The target was the Exodeoxyribonuclease X-like C-terminal domain-containing protein from a Chloroflexota bacterium.

Target sequence: MPSLEEAQGREIAFGRFHGHTLGEIASFEPSYIDWLAQTISRDPDLVAAARVIQADLDARGVQRRPRPPLR

Starting antibody Fv, numbered sequentially along each chain: VH: QVQLVQSGAEVKKPGASVKVSCKASGYTFTEYTIHWVRQAPGQGLEWMGTINPENGKANYAQKFQGRVSMTRDTSTSTVYMELSSLRYEDTAVYYCARPPDYSSSSSFPQGDFALAYWGQGTLVTVSS VL: QSVLTQPASVSGSPGQSITISCTGTSSDGGDLDFVSWYQQHPGKAPKLMIYEVSKRPSGVSSRFSGSKSGNTASLTISGLQAEDEADYYCFSFASSTSFVFGGGTKLTVL

Co-folded model of the target and the binder:
């Protein structure tokens, strides 16, 4: 399980935020961290990093938008 | 409407480099990644890598690490793929492609893992 | 490493339904929750037919449908027509690499 610092420094290599770190994403679009943790089942290291950041966001009381309903 | 228009066919010698361009129009260039995919004659599709035009960051398939470079010019809404140290087996049609449109009611680009809009393809022939 | 296995060819008669499979390994396959399917006619760029397992882009016939079960995604074409004769590829996010195509399936309509 990564430390918070290790998780925040992890760079994402796909999607809209390709080239950003999870720490940067948590600062400007924290709901994306929730999406990563719930959705990317085949990359357990990424999910573990996202969950560490998710726990930090929860502990700091950061409000996030609910996941949009299915279309 | 969304268009990806690629540069014309190229003929190169082994050991040379080729740089293929892909000019985007009809959408906000920096909002979507661009993928590069190639297809050798009679063969299947092969993913080469992606670039995020917003920040210029690229991610390459391991097979091409060290030989491929993907860049962009935001002022012309154009991405480039350069393949160096060309071999005969690099003869292929090279495509650029972009993900499906984001849903207007979604904050997440759930279609980012697919390739909805394709360039017309660029034939690169490596021959002596 | 990441491999998506498709049958090399499938065939069917006009009006029939056929299914093309795309199987990943449990450790090396792509993330099949994001599988997409492409149709390619000779000399043309691929066309997106299905994405995120079962979503159909605007303008794609409802005869094309997608599903998954376990490590296998499937593209089903109902009411088979001559113009469906083409190559078909699956594509997915890979857990230790970025993305991978399946090897392709040639559909023949007889």
């Amino acid at each position: 399980m990564p430390s918070l610092e290790e998780a925040q420094g992890r760079e994402i290599a796909f999607g809209r935020f390709h080239g950003h770190t999870l720490g940067e994403i948590a600062s400007f679009e924290p709901s994306y961290i929730d999406w990563l943790a719930q959705t990317i089942s085949r990359d357990p290291d990424l999910v573990a990093a996202a969950r560490v950041i998710q726990a930090d966001l929860d502990a700091r009381g950061v409000q996030r938008r609910p996941r949009p309903p299915l279309r | 409407q969304v268009q990806l228009v690629q540069s014309g066919a190229e003929v190169k010698k082994p050991g040379a480099s080729v740089k293929v361009s892909c000019k985007a129009s009809g959408y906000t260039f920096t909002e979507y990644t661009i993928h590069w995919v190639r297809q050798a004659p009679g063969q299947g599709l092969e993913w080469m890598g992606t670039i995020n035009p917003e920040n210029g960051k690229a991610n390459y398939a391991q097979k091409f690490q060290g030989r491929v470079s993907m860049t962009r010019d935001t002022s012309t809404s154009t991405v480039y793929m350069e393949l160096s140290s060309l071999r005969y087996e690099d003869t292929a049609v090279y495509y650029c492609a972009r993900p499906p449109d984001y849903s207007s009611s979604s904050s997440f680009p759930q279609g980012d893992f697919a390739l909805a809009y394709w360039g017309q393809g660029t034939l690169v022939t490596v021959s002596s | 490493q990441s491999v998506l296995t498709q049958p090399a060819s499938v065939s069917g008669s006009p009006g029939q339904s056929i299914t093309i499979s795309c199987t990943g390994t449990s450790s090396d396959g792509g993330d099949l929750d994001f599988v997409s399917w492409y149709q390619q006619h000779p000399g043309k760029a691929p066309k997106l037919m299905i994405y995120e397992v079962s979503k159909r882009p605007s303008g794609v016939s409802s005869r094309f449908s997608g599903s998954k079960s376990g490590n296998t995604a499937s593209l089903t074409i109902s009411g088979l027509q001559a113009e469906d004769e083409a190559d078909y590829y699956c594509f997915s996010f890979a857990s230790s690499t970025s993305f991978v195509f399946g090897g392709g399936t040639k559909l023949t309509v007889l």

Nothing was measured in the lab; every structure and outcome was a computed prediction.

## Mutant 1

Heavy-chain F108G and F113G removed two CDR-H3 rings: Phe108 had rested on target Ser31, Tyr32, Trp35 and Pro68, and Phe113 on target Phe14, Trp35 and Ile40. Light-chain S98E changed a serine with no lasting contact. The predicted effect on binding was severely detrimental, and the parent sequence stayed. The antibody could no longer be placed reliably, probably because glycine left this largely aromatic surface uncovered, though no edit was tested alone.

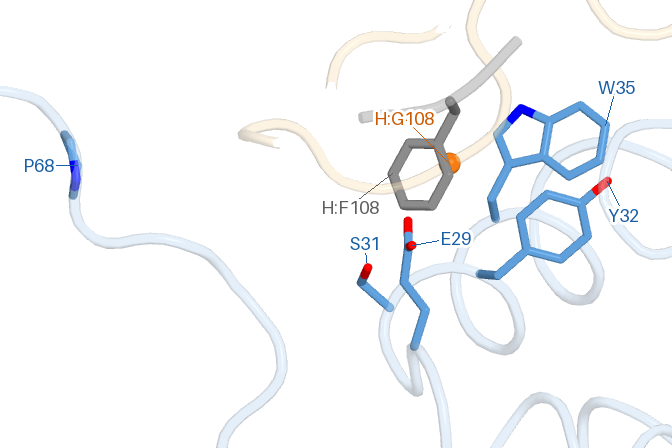
Heavy-chain F108G, with the old side chain gray, the new residue orange, and target Glu29, Ser31, Tyr32, Trp35 and Pro68 blue. The close-ups each come from a single predicted structure, whose polar contacts are dashed; a bond that most other predictions lack is treated as absent in the text.

## Mutant 2

Heavy-chain P109G and D112E came with light-chain D31E. Pro109 had leaned on target Arg16, Asp112 had touched target Gly15 and hydrogen-bonded to the Arg16 backbone, and Asp31 had met target Arg42. The predicted advantage went to the mutant, which became the parent sequence.

Heavy-chain Gly109 only grazed target Tyr32 and Trp35, while Glu112 kept aspartate's contacts and added a hydrogen bond to target Tyr32. Light-chain Glu31 bonded through its backbone to target Arg42, and light-chain Asp33 engaged target Ile40 and Ser41. Longer acidic side chains and a freer loop may both have helped.

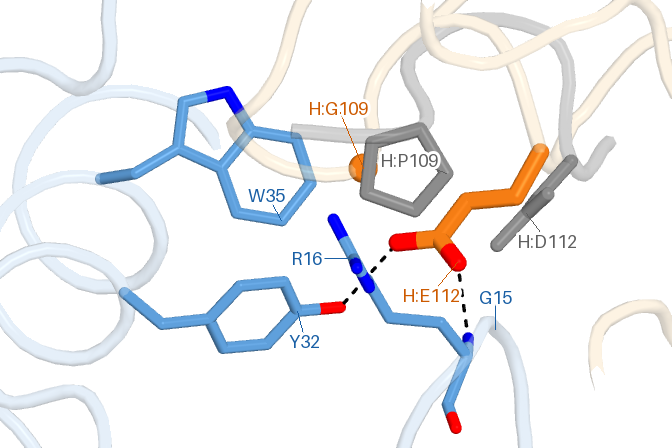
Heavy-chain D112E and P109G with target Gly15, Arg16, Tyr32 and Trp35.

## Mutant 3

The heavy-chain edits were Y102E, S103D and F108Y. Tyr102 had contacted target Arg16, Ser103 nothing consistently, and Phe108 target Ser31 and Trp35. Compared with the parent sequence, the mutant lost predicted affinity and was dropped. Tyr108 added hydrogen bonds to target Glu29 and Ser31, but Glu102 hardly reached Arg16 and Asp103 found no partner. Lost packing at 102, or two poorly paired charges, may have been responsible.

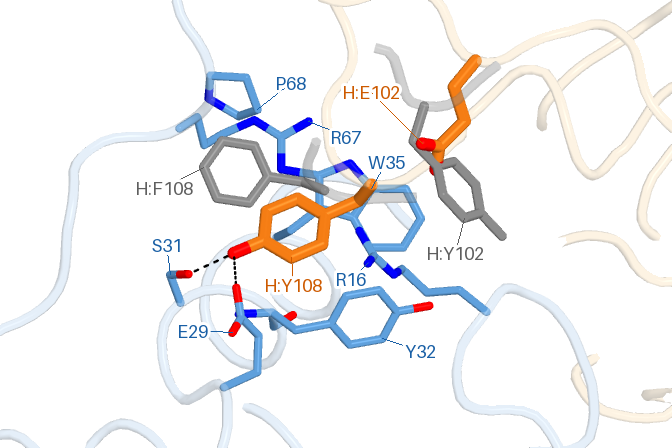
Heavy-chain F108Y and Y102E with target Arg16, Glu29, Ser31, Tyr32 and Trp35.

## Mutant 4

Light-chain S26E, G30V and F99Y changed residues that had, respectively, brushed target Arg42, brushed Ser41 and packed against Phe14. The mutant outperformed the parent sequence in predicted binding, and all three edits were kept.

Glu26 now lay against target Arg42, which Val30 grazed, and Tyr99 added a hydrogen bond to the target Gly15 backbone. The antibody shifted, and light-chain Glu31 took over target Ile40 and Ser41 from Asp33. Tyrosine plausibly helped by reaching exposed backbone while retaining the ring contact.

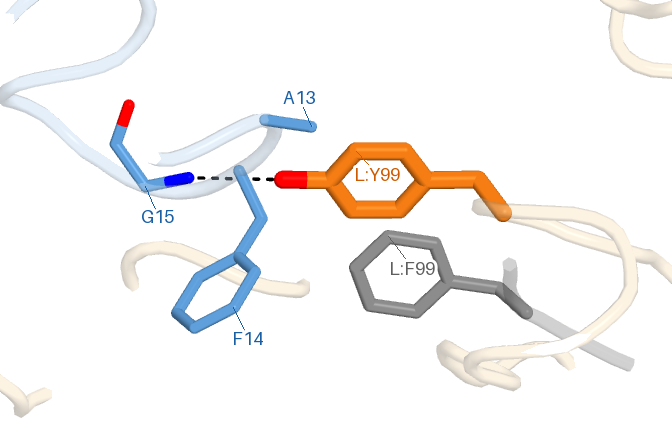
Light-chain F99Y with target Ala13, Phe14 and Gly15.

## Mutant 5

Light-chain E26L replaced the glutamate lying against target Arg42. Its predicted effect was about neutral, so glutamate stayed. Leucine also packed against Arg42, suggesting that charge was dispensable here. Elsewhere, light-chain Ser96 gained a hydrogen bond to target Asp43, while light-chain Tyr99 lost its packing with target Phe14.

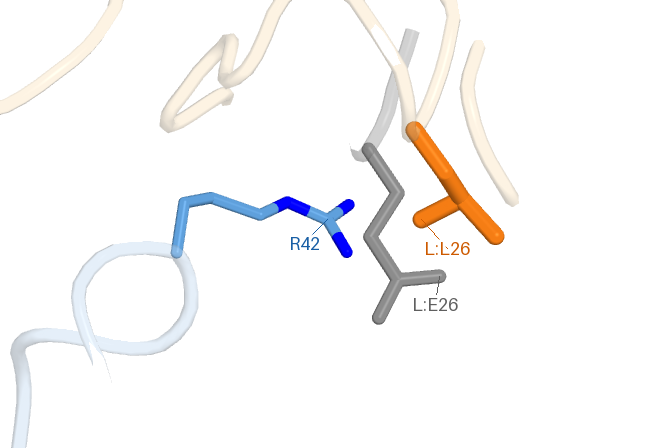
Light-chain E26L with target Arg42.

## Mutant 6

Heavy-chain N55T, S107A and G109I came together. Asn55 had hydrogen-bonded to the target His18 backbone, Ser107's backbone had bonded to target Arg16, and Gly109 had skimmed target Tyr32 and Trp35. The parent sequence held the predicted advantage and was retained. Thr55 exchanged its bond for contact with target His20, Ala107 kept the backbone bond, and Ile109 met target Trp35. The extra packing perhaps failed to repay a lost bond or a stiffer loop.

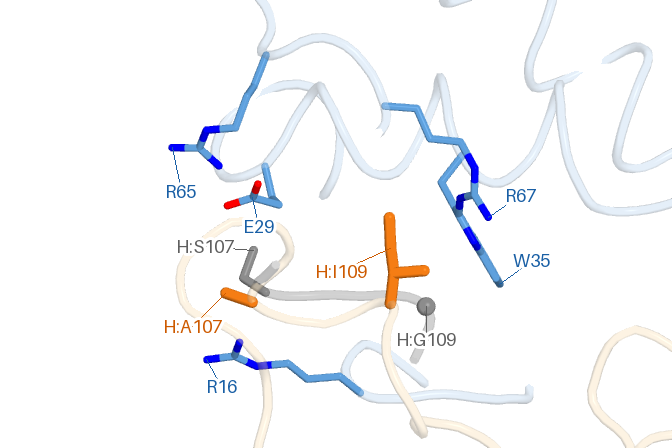
Heavy-chain S107A and G109I with target Arg16, Glu29, Trp35, Arg65 and Arg67.

## Mutant 7

Heavy-chain G109P and light-chain E26S and Y99F restored three starting residues. Gly109 had grazed target Tyr32 and Trp35, Glu26 had touched target Arg42, and Tyr99 had held target Phe14 and Gly15. Against the parent sequence, predicted affinity fell sharply, and the reversions were discarded.

Pro109 packed against both target rings and Ser26 still met Arg42, but Phe99 had no stable contact. A few contacts appeared elsewhere. Losing the tyrosine hydroxyl or glycine's flexibility was the likeliest cost.

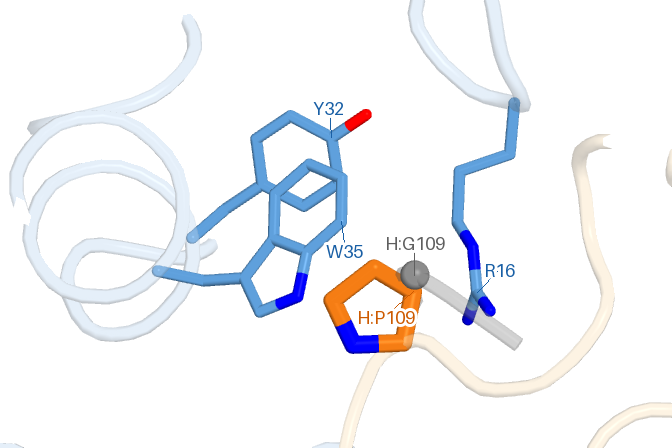
Heavy-chain G109P with target Arg16, Tyr32 and Trp35.

## Mutant 8

Heavy-chain K57R and F113Y accompanied light-chain Y99R. Lys57 had touched target Gly19, Phe113 target Phe14 and Trp35, and Tyr99 target Phe14 and the Gly15 backbone. The computed effect on binding was strongly detrimental, and none was kept. No dependable arrangement emerged to inspect, but added charge or polarity around hydrophobic Phe14 may have been poorly tolerated.

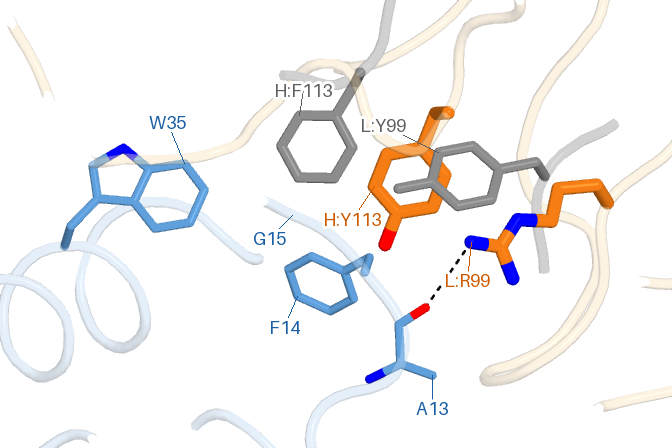
Heavy-chain F113Y and light-chain Y99R with target Ala13, Phe14, Gly15 and Trp35.

## Mutant 9

Heavy-chain F108Y returned alone, at a ring that now covered target Glu29, Ser31, Tyr32 and Trp35. In predicted binding it performed much like the parent sequence, which stayed. Tyrosine preserved the packing and hydrogen-bonded to Glu29 and Ser31, perhaps only repaying the cost of displacing water. This pointed to Y102E or S103D as the trouble in mutant 3, although the background had since changed.

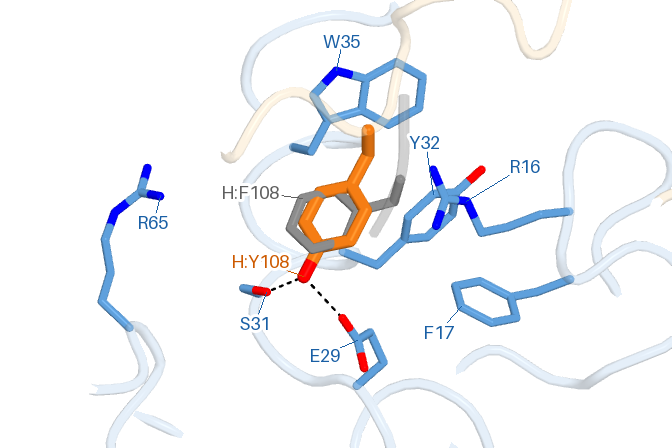
Heavy-chain F108Y with target Phe17, Glu29, Ser31, Tyr32 and Trp35.

## Mutant 10

Heavy-chain T33H and N52W joined light-chain E31A. Thr33 had brushed target Gly15, Asn52 had bonded to the target His18 backbone, and Glu31 had spanned target Ile40 to Arg42, hydrogen-bonding to Ser41 and Arg42. The predicted effect was very unfavorable, leaving the parent sequence in place.

In a shifted complex, His33 met Gly15, and Trp52 bonded to that residue's backbone while contacting target Phe14 and His18. Ala31 kept only its Arg42 packing, and light-chain Glu26 and Asn71 released that arginine. Both heavy-chain crowding and the broken polar network were plausible causes.

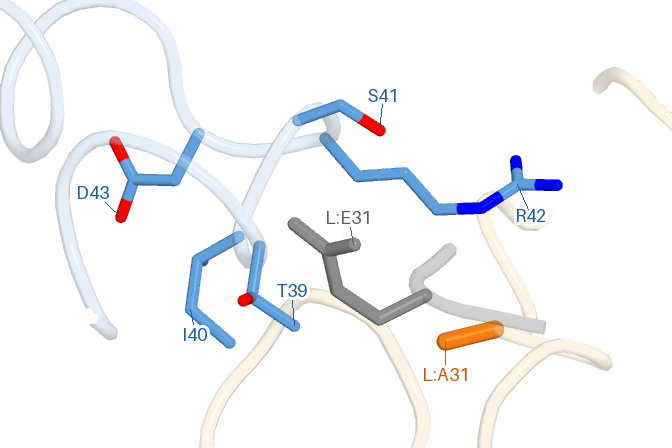
Light-chain E31A with target Thr39, Ile40, Ser41, Arg42 and Asp43.

## Mutant 11

Heavy-chain N52H and A58R came with light-chain F34D. Asn52 had bonded to the backbone of target His18, a residue Ala58 grazed, and Phe34 had covered target Trp35, Thr39 and Ile40. Predicted binding heavily favored the parent sequence, which was kept.

His52 bonded to the target Arg16 backbone instead, Arg58 gained nothing, and Asp34 scarcely reached Trp35. The antibody moved, loosening light-chain Glu31's hold despite a new salt bridge between light-chain Asp28 and target Arg42. A small carboxylate probably suited that hydrophobic patch poorly, though its share was not isolated.

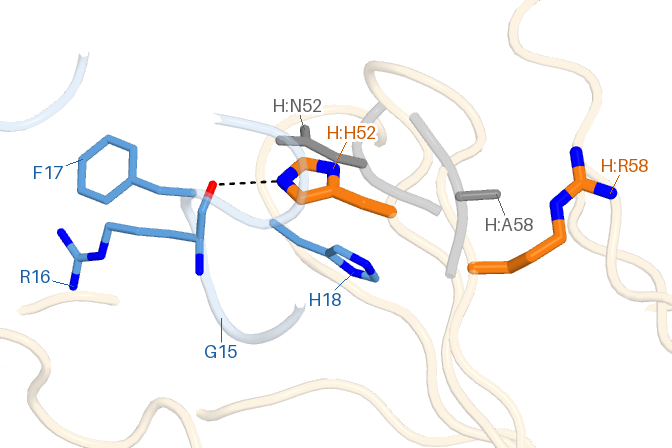
Heavy-chain N52H and A58R with target Gly15, Arg16, Phe17 and His18.

## Mutant 12

Heavy-chain T33Y and T50I enlarged threonines that had lightly touched target Gly15 and His18, respectively, and light-chain S95E replaced a serine against target Asp43. The mutant showed far less predicted affinity than the parent sequence and was dropped. Its placement was too uncertain to assign contacts; crowding of the target loop or repulsion from Asp43 could have contributed.

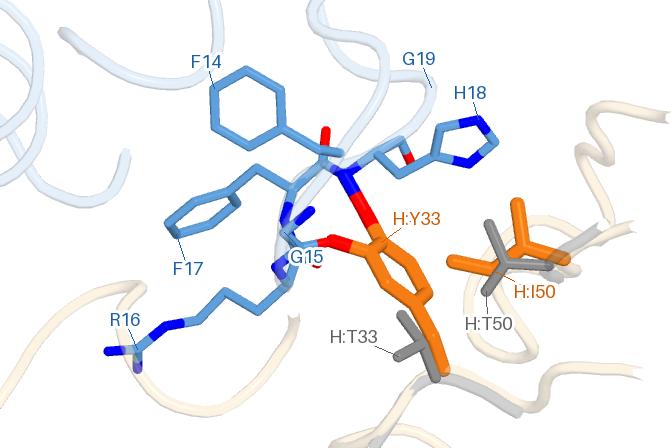
Heavy-chain T33Y and T50I with the target loop from Phe14 to Gly19.

## Mutant 13

Heavy-chain Q110A shortened a CDR-H3 glutamine with no persistent target contact. The mutant was predicted to outperform the parent sequence and replaced it. Ala110 merely brushed target Trp35, so contacts did not explain the gain. A smaller side chain may have let the loop settle more easily.

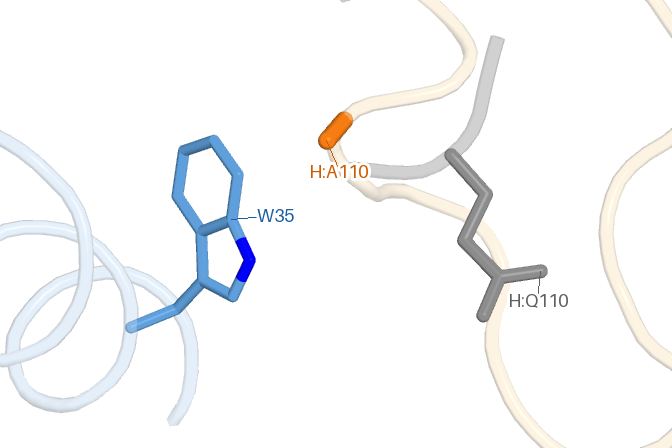
Heavy-chain Q110A with target Trp35.

## Mutant 14

Heavy-chain F108L replaced a ring nestled among target Phe17, Glu29, Ser31, Tyr32, Trp35 and Pro66. The modelled effect on binding was detrimental, and phenylalanine stayed. Leucine retained only Ser31 and Tyr32, and neighboring heavy-chain Ser107 lost its backbone's bonds to target Arg16 and Arg67. The broad ring apparently both filled the site and steadied the loop.

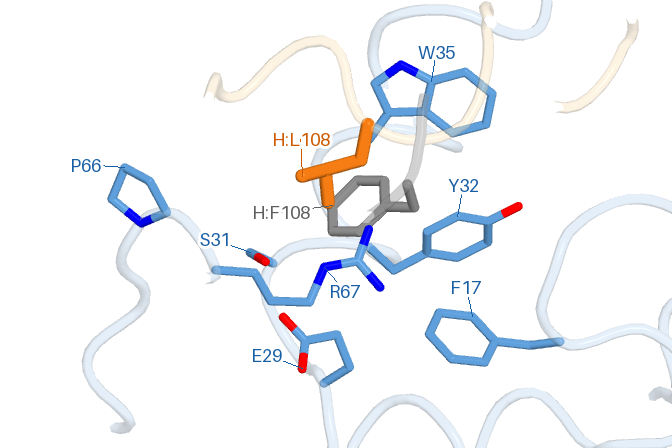
Heavy-chain F108L with target Phe17, Glu29, Ser31, Tyr32, Trp35, Pro66 and Arg67.

## Mutant 15

Heavy-chain N55V and Y102P accompanied light-chain G29V. Asn55 had bonded to the target His18 backbone, Tyr102 had rested on target Pro69, and Gly29 had skimmed target Arg42. The parent sequence had a large predicted advantage and remained.

Pro102 and Val29 kept those contacts, but Val55, like threonine earlier, traded its bond for contact with target His20. Heavy-chain Ser107 lost its bonds to target Arg16, although heavy-chain Lys57 gained a salt bridge to target Glu11. The missing amide or restricted loop backbones may have been to blame.

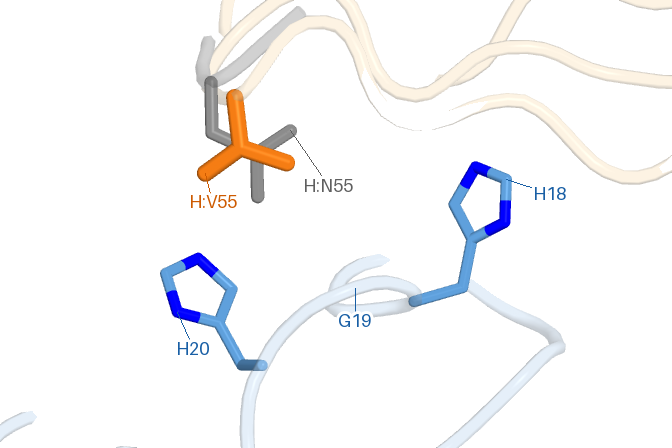
Heavy-chain N55V with target His18, Gly19 and His20.

## What the predictions favored

Mutant 13 was best overall, with a confidently modelled interface and far better predicted binding than the start. It carried heavy-chain P109G, Q110A and D112E and light-chain S26E, G30V, D31E and F99Y.

Final sequence: VH: QVQLVQSGAEVKKPGASVKVSCKASGYTFTEYTIHWVRQAPGQGLEWMGTINPENGKANYAQKFQGRVSMTRDTSTSTVYMELSSLRYEDTAVYYCARPPDYSSSSSFGAGEFALAYWGQGTLVTVSS VL: QSVLTQPASVSGSPGQSITISCTGTESDGVELDFVSWYQQHPGKAPKLMIYEVSKRPSGVSSRFSGSKSGNTASLTISGLQAEDEADYYCFSFASSTSYVFGGGTKLTVL

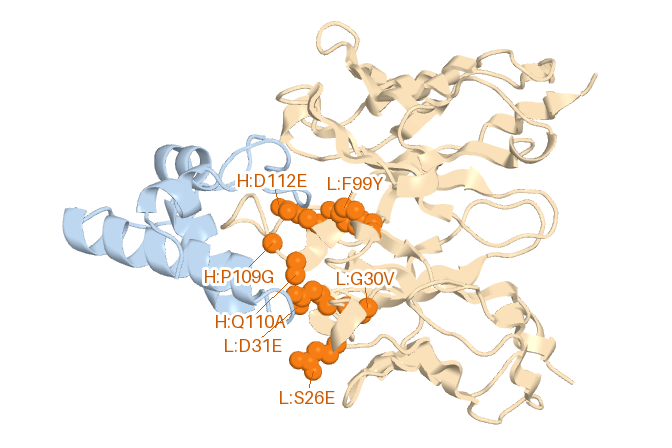
The final complex, with the target pale blue, the binder pale orange and side chains differing from the start as orange spheres.

The predictions favored aromatic rings against the target's hydrophobic surfaces. Heavy-chain 108 preferred phenylalanine or tyrosine beside target Tyr32 and Trp35. Heavy-chain Phe113 and light-chain Phe93 and Tyr99 gathered around target Phe14, and light-chain Phe34 covered target Thr39 and Ile40.

Along the target's loops, they favored side chains that hydrogen-bonded to backbone: heavy-chain Asn52 and Asn55 at target His18, heavy-chain Glu112 at target Arg16, light-chain Tyr99 at target Gly15, and light-chain Glu31 at target Ser41 and Arg42. Small residues suited heavy-chain 109 and 110, while light-chain 26 accepted glutamate or leucine.

The changes to avoid, inferred mostly from combined edits, were removing those rings or replacing them with charges, stiffening CDR-H3, crowding the target's Gly15 to His18 loop, and trading hydrogen bonds to its backbone for extra packing.